The target is a REX1-B-domain-containing DNA repair protein from Mucorales fungi, or possibly one domain of it. The site is a largely helical surface with aromatic and aliphatic patches bordered by charged side chains.

Target sequence: MSNPVLKKLQQLQRAQETRIALYQEFEEAYQDYLKEKCPEEQYSSICKIVTEGFQEVSWEIQAIESDFRDTDRADLAQLVRRLQLAEKEKLNDASTVRIQIYTIESKKGDMDYDATVEEAKQKLQHTMAEIQEAWDDIRQEMAEQAYEE

Starting 72-residue minibinder: MKSKQKPKKVIIQGNLELIGAFIDDYTKEEKRKLLDKVSEEMEDFLEDFNDENIKRIYENFKDDFEESIKKS

Backbone model:
Amino acid sequence: MSNPVLKKLQQLQRAQETRIALYQEFEEAYQDYLKEKCPEEQYSSICKIVTEGFQEVSWEIQAIESDFRDTDRADLAQLVRRLQLAEKEKLNDASTVRIQIYTIESKKGDMDYDATVEEAKQKLQHTMAEIQEAWDDIRQEMAEQAYEE
Amino acid sequence: MKSKQKPKKVIIQGNLELIGAFIDDYTKEEKRKLLDKVSEEMEDFLEDFNDENIKRIYENFKDDFEESIKKS
Repeated sequence: MSNPVLKKLQQLQRAQETRIALYQEFEEAYQDYLKEKCPEEQYSSICKIVTEGFQEVSWEIQAIESDFRDTDRADLAQLVRRLQLAEKEKLNDASTVRIQIYTIESKKGDMDYDATVEEAKQKLQHTMAEIQEAWDDIRQEMAEQAYEE
Repeated sequence: MKSKQKPKKVIIQGNLELIGAFIDDYTKEEKRKLLDKVSEEMEDFLEDFNDENIKRIYENFKDDFEESIKKS
């Protein structure tokens, strides 16, 4: 008799690791494209694959949240929801910051420091800290489940 | 400055497509905030760079978000 709550939390952890790998793959492709190490068509294809990957991870985690709700663990469903809201904010902030930096550099012609861009980067760092806090709480629950019976 | 490359549509497209892929997961308020952020950057950008492909990508993004806000 395995602990079904622990197994669900381990599934969540693996999904989160996939999401982290998708961010890494996206960033690597972007840097490779900027350095002319990959052609435009390959970069575009990677963006689409990564976007589909983010959607699949989100659907999987939403199913985990729903399952906790269906098994009378609304407390864990709420923790998963908190993680998802913070991850949604991160994805949006990172994407809008990337557009902002690119448009500024395209207009000015020189690398120039912009207080607006710096504030956006600091907001992104704050969101990443919120994700870490949510994940610390999830890991604490996993540890508690591992010691139950 | 004159030798600077034109903005590459695939960078803009990739980021807007990622944001837009989650349109059904956003609240009405989140959609408004995202549309405002993106519109500020893109409309200012398009005043300086009359790029028809980037304009179309942005307009499609804007139309999708405005329609979704209306339904919310």

Nothing here is measured: all structures and effects on binding are model predictions. Mutations are always in the binder, and each variant is built on and compared with the best design so far.

Asp25 makes a backbone hydrogen bond to target Lys88, and Phe49 rests on target Ser106 and Lys107. Would you expect Asp25Asn + Phe49Leu to destabilise the complex?

Prediction: Yes, it is likely destabilised. The binder shifts, Asn25 hydrogen-bonds to target Ser58 and Arg81, and Leu49 finds no steady partner. Lost packing at position 49 may contribute.

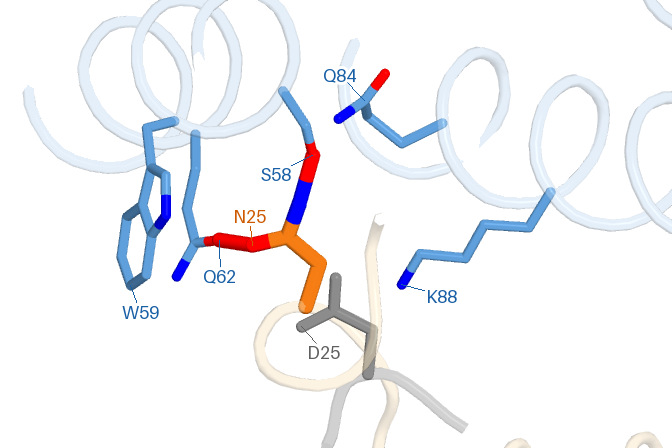
Asp25Asn near target Ser58, Gln62 and Lys88, with the old side chain gray, the new one orange and target residues blue. Here and below, any dashes link polar atoms that lie close in one sampled model; the text goes by what most predictions agree on, which may be fewer bonds.

Glu47, in the binder's second helix, has no steady target contact. Does Glu47Lys improve binding?

Prediction: No, it is roughly neutral. Lysine finds no partner either, probably why the charge reversal matters little.

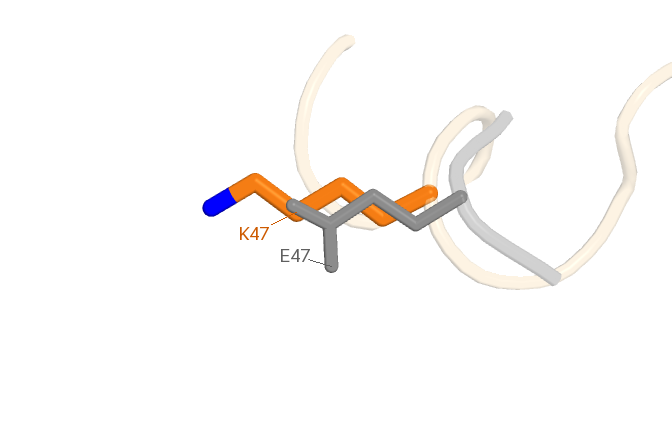
Glu47Lys, with no target residue close enough to draw.

Glu41, in the same helix, hydrogen-bonds to target Gln100 and Thr103. Does Glu41Ile send binding up, down or leave it flat?

Prediction: Up, by a lot, and Ile41 is carried forward. It gives up both hydrogen bonds but still packs against target Gln100. A nonpolar side chain probably costs less to bury here than a carboxylate.

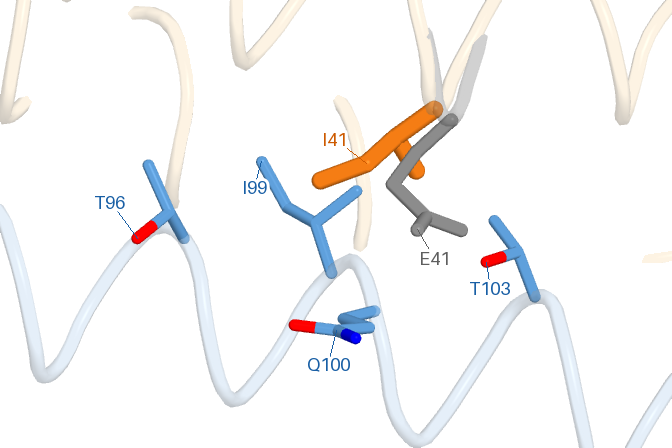
Glu41Ile among target Thr96, Ile99, Gln100 and Thr103.

Leu16, in the first helix, contacts target Ile99, while Glu30 forms a salt bridge with target Lys88. Is the binder worse after Leu16Pro + Glu30Phe?

Prediction: Yes, much worse, and the model cannot place it reliably. Proline may disrupt the helix, and phenylalanine cannot form the salt bridge.

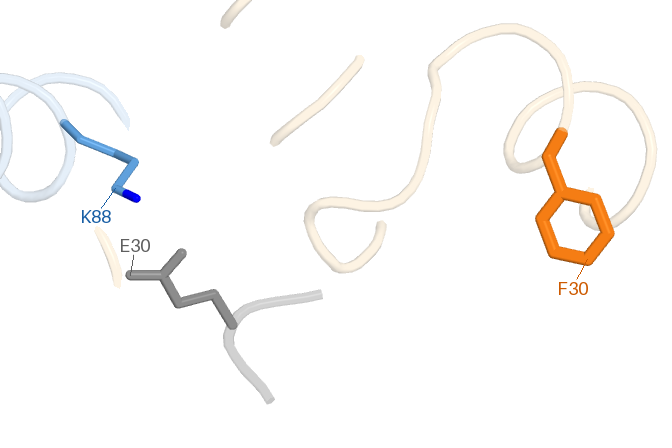
Glu30Phe beside target Lys88, overlaid on the earlier design's pose.

Lys8 lies against target Tyr33 and makes a backbone hydrogen bond to target Tyr102; Ala21 packs and hydrogen-bonds with target Gln55. Is Lys8Tyr + Ala21Asn favourable or unfavourable?

Prediction: Strongly unfavourable. Tyr8 only packs against target Tyr102, while Asn21 touches target Thr51 and hydrogen-bonds to Gln55. These modest changes do not explain so large a drop.

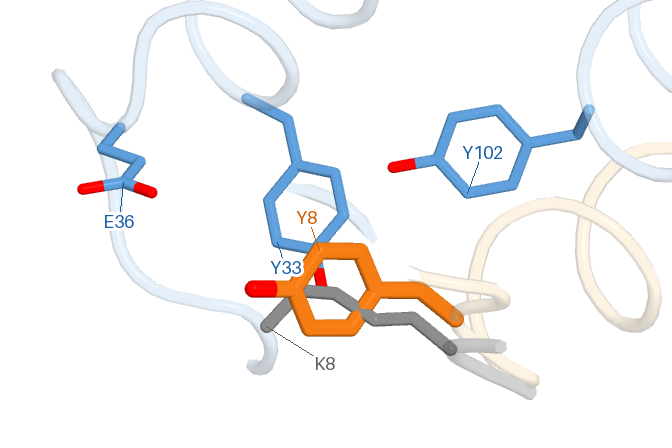
Lys8Tyr near target Tyr33, Glu36 and Tyr102.

Leu16 contacts target Ile99, and Glu17 grazes target Thr51. How does Leu16Ala + Glu17Ile fare?

Prediction: Far worse, with no reliable placement on the target. Alanine removes nonpolar bulk and isoleucine removes a charge near target Lys48; either could matter.

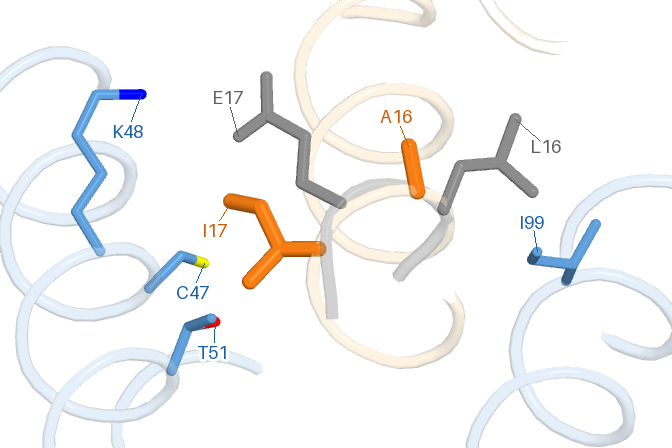
Leu16Ala + Glu17Ile near target Cys47, Lys48, Thr51 and Ile99, overlaid on the earlier design's pose.

Pro7 rests on target Tyr102, and Phe22 sits among target Phe54, Gln55, Ser58 and Leu91. Would you expect Pro7Val + Phe22Tyr to destabilise the complex?

Prediction: No, it is likely stabilised, and both mutations are kept. Val7 retains its contact, while Tyr22 keeps most of the ring packing and hydrogen-bonds to target Arg19. Binder Asp24 also gains a hydrogen bond to target Trp59. The added hydroxyl plausibly helps, though it is not tested alone.

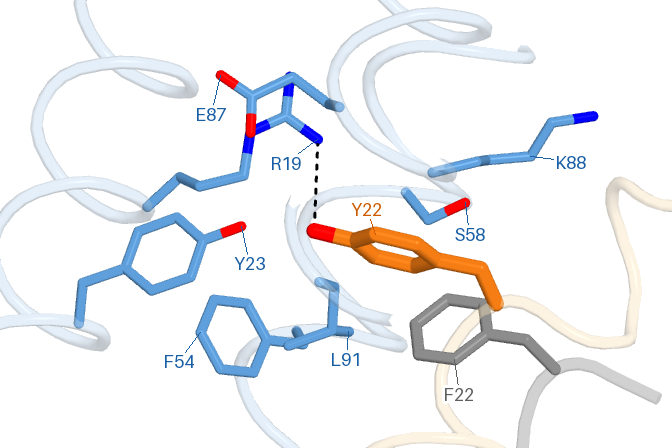
Phe22Tyr among target Arg19, Phe54, Ser58, Lys88 and Leu91.

Lys8 contacts target Tyr33 and Tyr102; Tyr26 lies against target Lys88 and hydrogen-bonds to target Asn92. Does Lys8Leu + Tyr26Met improve binding?

Prediction: No, it is roughly neutral. Leu8 packs against target Tyr102 and Thr103, while Met26 only brushes the tyrosine's former partners. Neither original side chain seems essential.

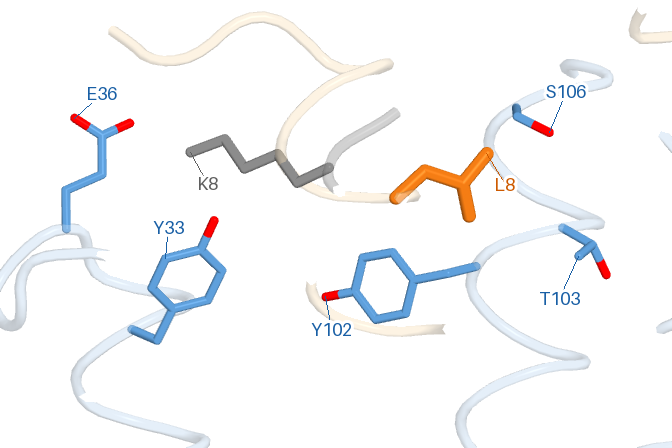
Lys8Leu near target Tyr33, Tyr102 and Thr103.

Glu17 now forms a salt bridge with target Lys48, as Asp48 does with target Lys107. Is binding up, down or flat with Glu17Gln + Asp48Glu?

Prediction: Flat. Both bridges disappear, although Glu48 still leans on target Lys107. Water may compete for these charges, making the pairs worth little.

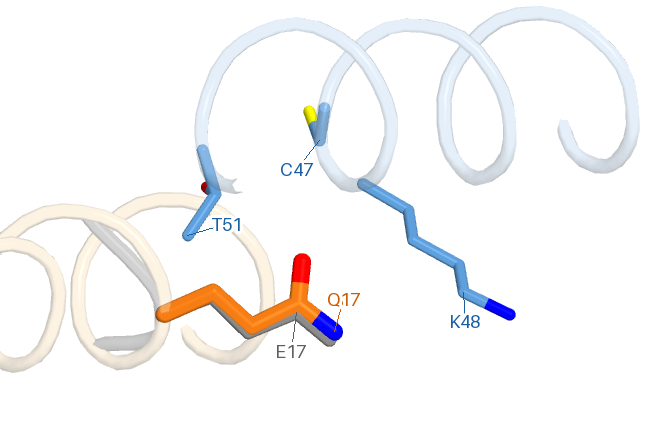
Glu17Gln near target Cys47, Lys48 and Thr51.

Leu34 packs against target Asn92, and Asp48 pairs with target Lys107. Is the binder worse after Leu34Thr + Asp48Glu?

Prediction: No, it binds better, and both mutations are kept. Thr34 hydrogen-bonds to target Asn92, while Glu48 again packs without a salt bridge. Since Asp48Glu also appears in the preceding neutral pair, matching a hydroxyl to the target's amide is the likelier cause.

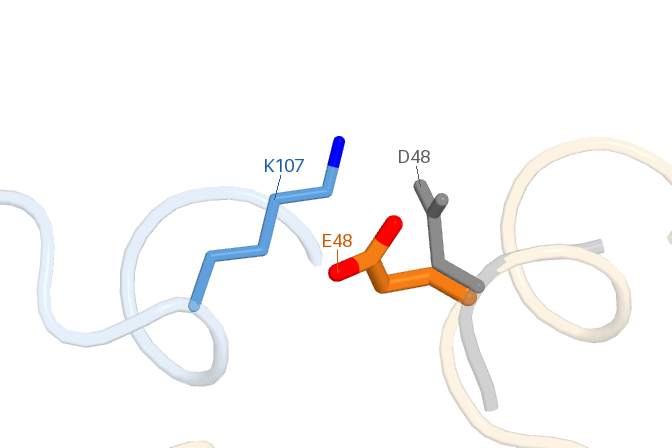
Asp48Glu beside target Lys107.

Asn15 nestles among target Ser95, Arg98 and Ile99, hydrogen-bonding to the arginine. Asp25 now contacts target Gln62 and Lys88 and forms a salt bridge with target Arg81. Is Asn15Gln + Asp25Trp favourable or unfavourable?

Prediction: Unfavourable. Gln15 reaches target Phe26 and Trp25 packs broadly, but the hydrogen bond and salt bridge vanish, as does binder Tyr22's bond to target Arg19. Extra bulk apparently cannot replace these polar links.

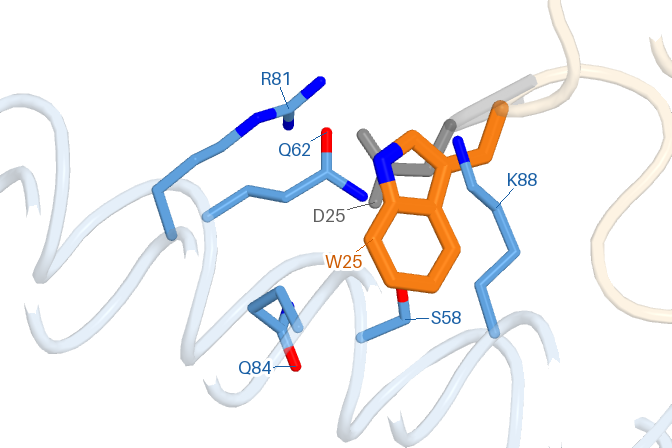
Asp25Trp among target Ser58, Gln62, Arg81, Gln84 and Lys88.

Gln5 packs against target Ser106 and shares a backbone hydrogen bond with it; Leu16 now only grazes target Ile99. How does Gln5Asp + Leu16Val fare?

Prediction: Worse. Asp5 loses steady contact, while Val16 still grazes the same residue. The lost attachment or valine's poorer helix propensity could be responsible.

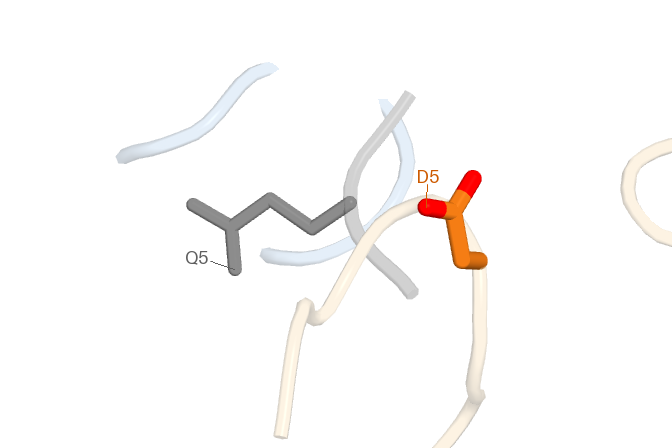
Gln5Asp, with the old binder overlaid on the new pose and no target residue close enough to draw.

Ile12 contacts target Ile99, and Ile19 contacts target Ser95 and Thr96. Would you expect Ile12Phe + Ile19Val to destabilise the complex?

Prediction: Yes, it is likely destabilised. Phe12 keeps its contact, but Val19 scarcely reaches the target, and binder Asn15 loses its bond to target Arg98. The first helix may sit less snugly.

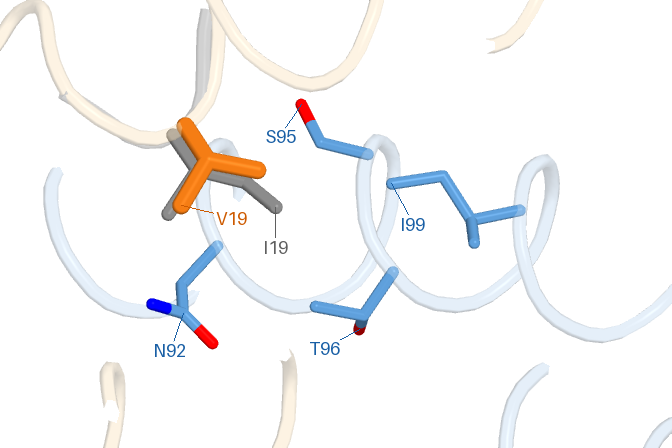
Ile19Val near target Asn92, Ser95, Thr96 and Ile99.

Val10 sits against target Tyr33, Glu40 and Tyr43; Tyr26 contacts target Lys88 and Asn92. Does Val10Thr + Tyr26Met improve binding?

Prediction: No, it is roughly neutral. Similar in shape to valine, Thr10 trades packing with target Tyr43 for a hydrogen bond to target Tyr33, perhaps an even exchange. Met26 again makes little contact.

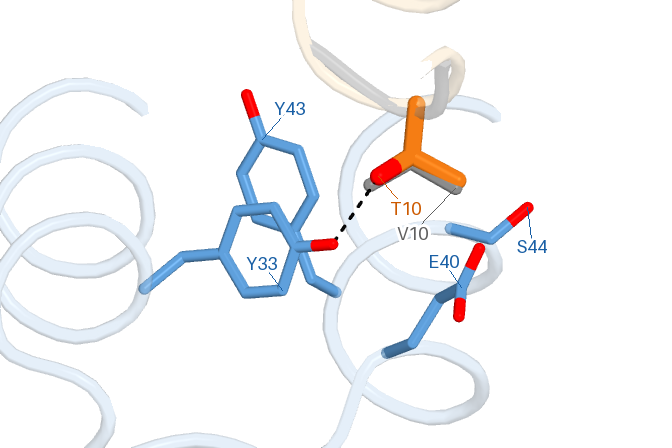
Val10Thr among target Tyr33, Glu40, Tyr43 and Ser44.

Val7 rests on target Tyr102, and Leu18 fits against target Phe26, Phe54 and Leu91. Is binding up, down or flat with Val7Ile + Leu18Tyr?

Prediction: Sharply down. Ile7 makes only glancing contact, while Tyr18 keeps leucine's partners and reaches target Tyr23. A larger, hydroxyl-bearing ring may crowd this hydrophobic pocket, though the two effects cannot be separated.

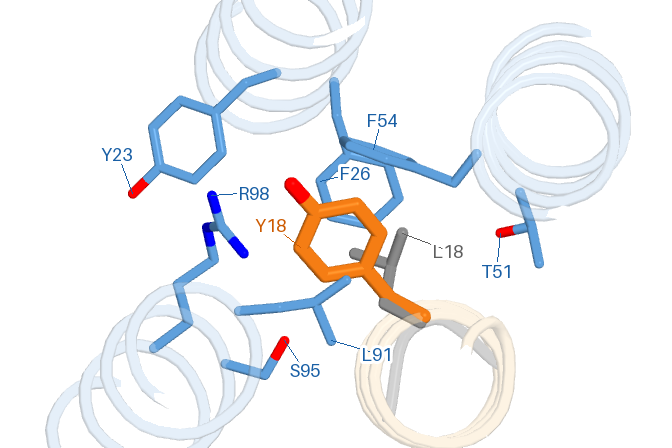
Leu18Tyr among target Tyr23, Phe26, Phe54 and Leu91.

Glu30 forms a salt bridge with target Lys88. Is the binder worse after Glu30Arg?

Prediction: Yes, much worse. Arg30 pairs with target Glu89 instead but approaches the positive target Lys123, and binder Tyr22 loses its bond to target Arg19. This lysine-flanked spot probably prefers an acid, consistent with the earlier Phe30 variant.

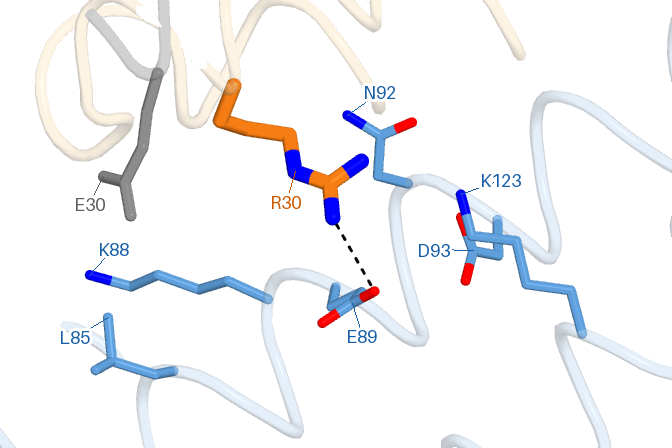
Glu30Arg near target Lys88, Glu89, Asp93 and Lys123.

Tyr26, in the loop between the binder's helices, contacts target Lys88 and Asn92. Is Tyr26Pro favourable or unfavourable?

Prediction: Strongly unfavourable. Pro26 has no steady contact, and neighbouring Asp24 and Asp25 lose contacts with target Trp59 and Gln62, respectively. Since methionine is tolerated with little contact, proline probably distorts the loop's backbone.

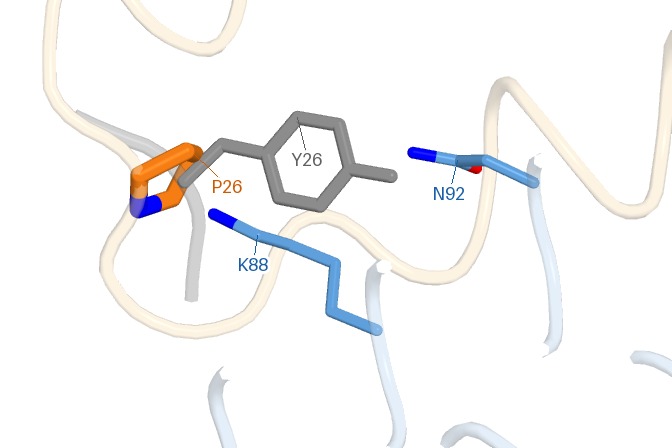
Tyr26Pro near target Lys88 and Asn92.

The best design overall carries Pro7Val + Phe22Tyr + Leu34Thr + Glu41Ile + Asp48Glu. It is predicted to bind far better than the start, with a confidently modelled interface.

Final sequence: MKSKQKVKKVIIQGNLELIGAYIDDYTKEEKRKTLDKVSEIMEDFLEEFNDENIKRIYENFKDDFEESIKKS

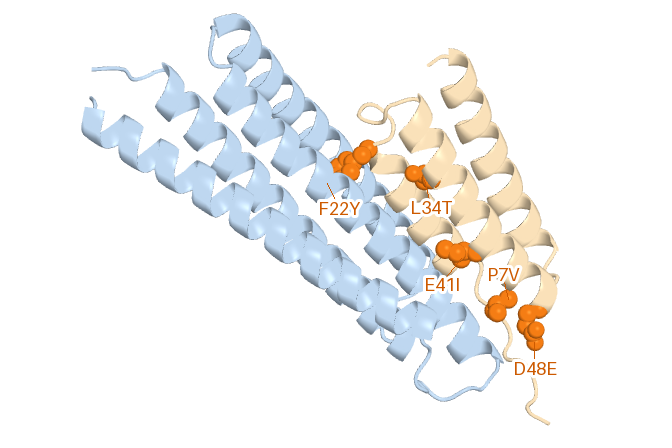
The final complex, with the target pale blue, the binder pale orange and side chains that differ from the start as orange spheres.

For this target, the predictions most clearly favour two binder side chains: nonpolar Ile41 against target Thr96, Ile99 and Gln100, and acidic Glu30 facing target Lys88. Paired mutations give weaker support to Leu18 and Tyr22 on the target's Phe54 and Leu91 patch, with the tyrosine hydroxyl reaching target Arg19, and to Ile19 against target Ser95 and Thr96. They also favour short polar side chains matched to partners: binder Asn15 with target Arg98, Asp25 with target Arg81, and Thr34 with target Asn92.

Binder positions 10, 17 and 47 look tolerant of the changes tried, and position 26 accepts methionine. The predictions argue against proline at 26 and positive charge at 30 and, less certainly, against enlarging Leu18 or replacing Leu16, whose substitutions all occur in variants predicted to bind worse.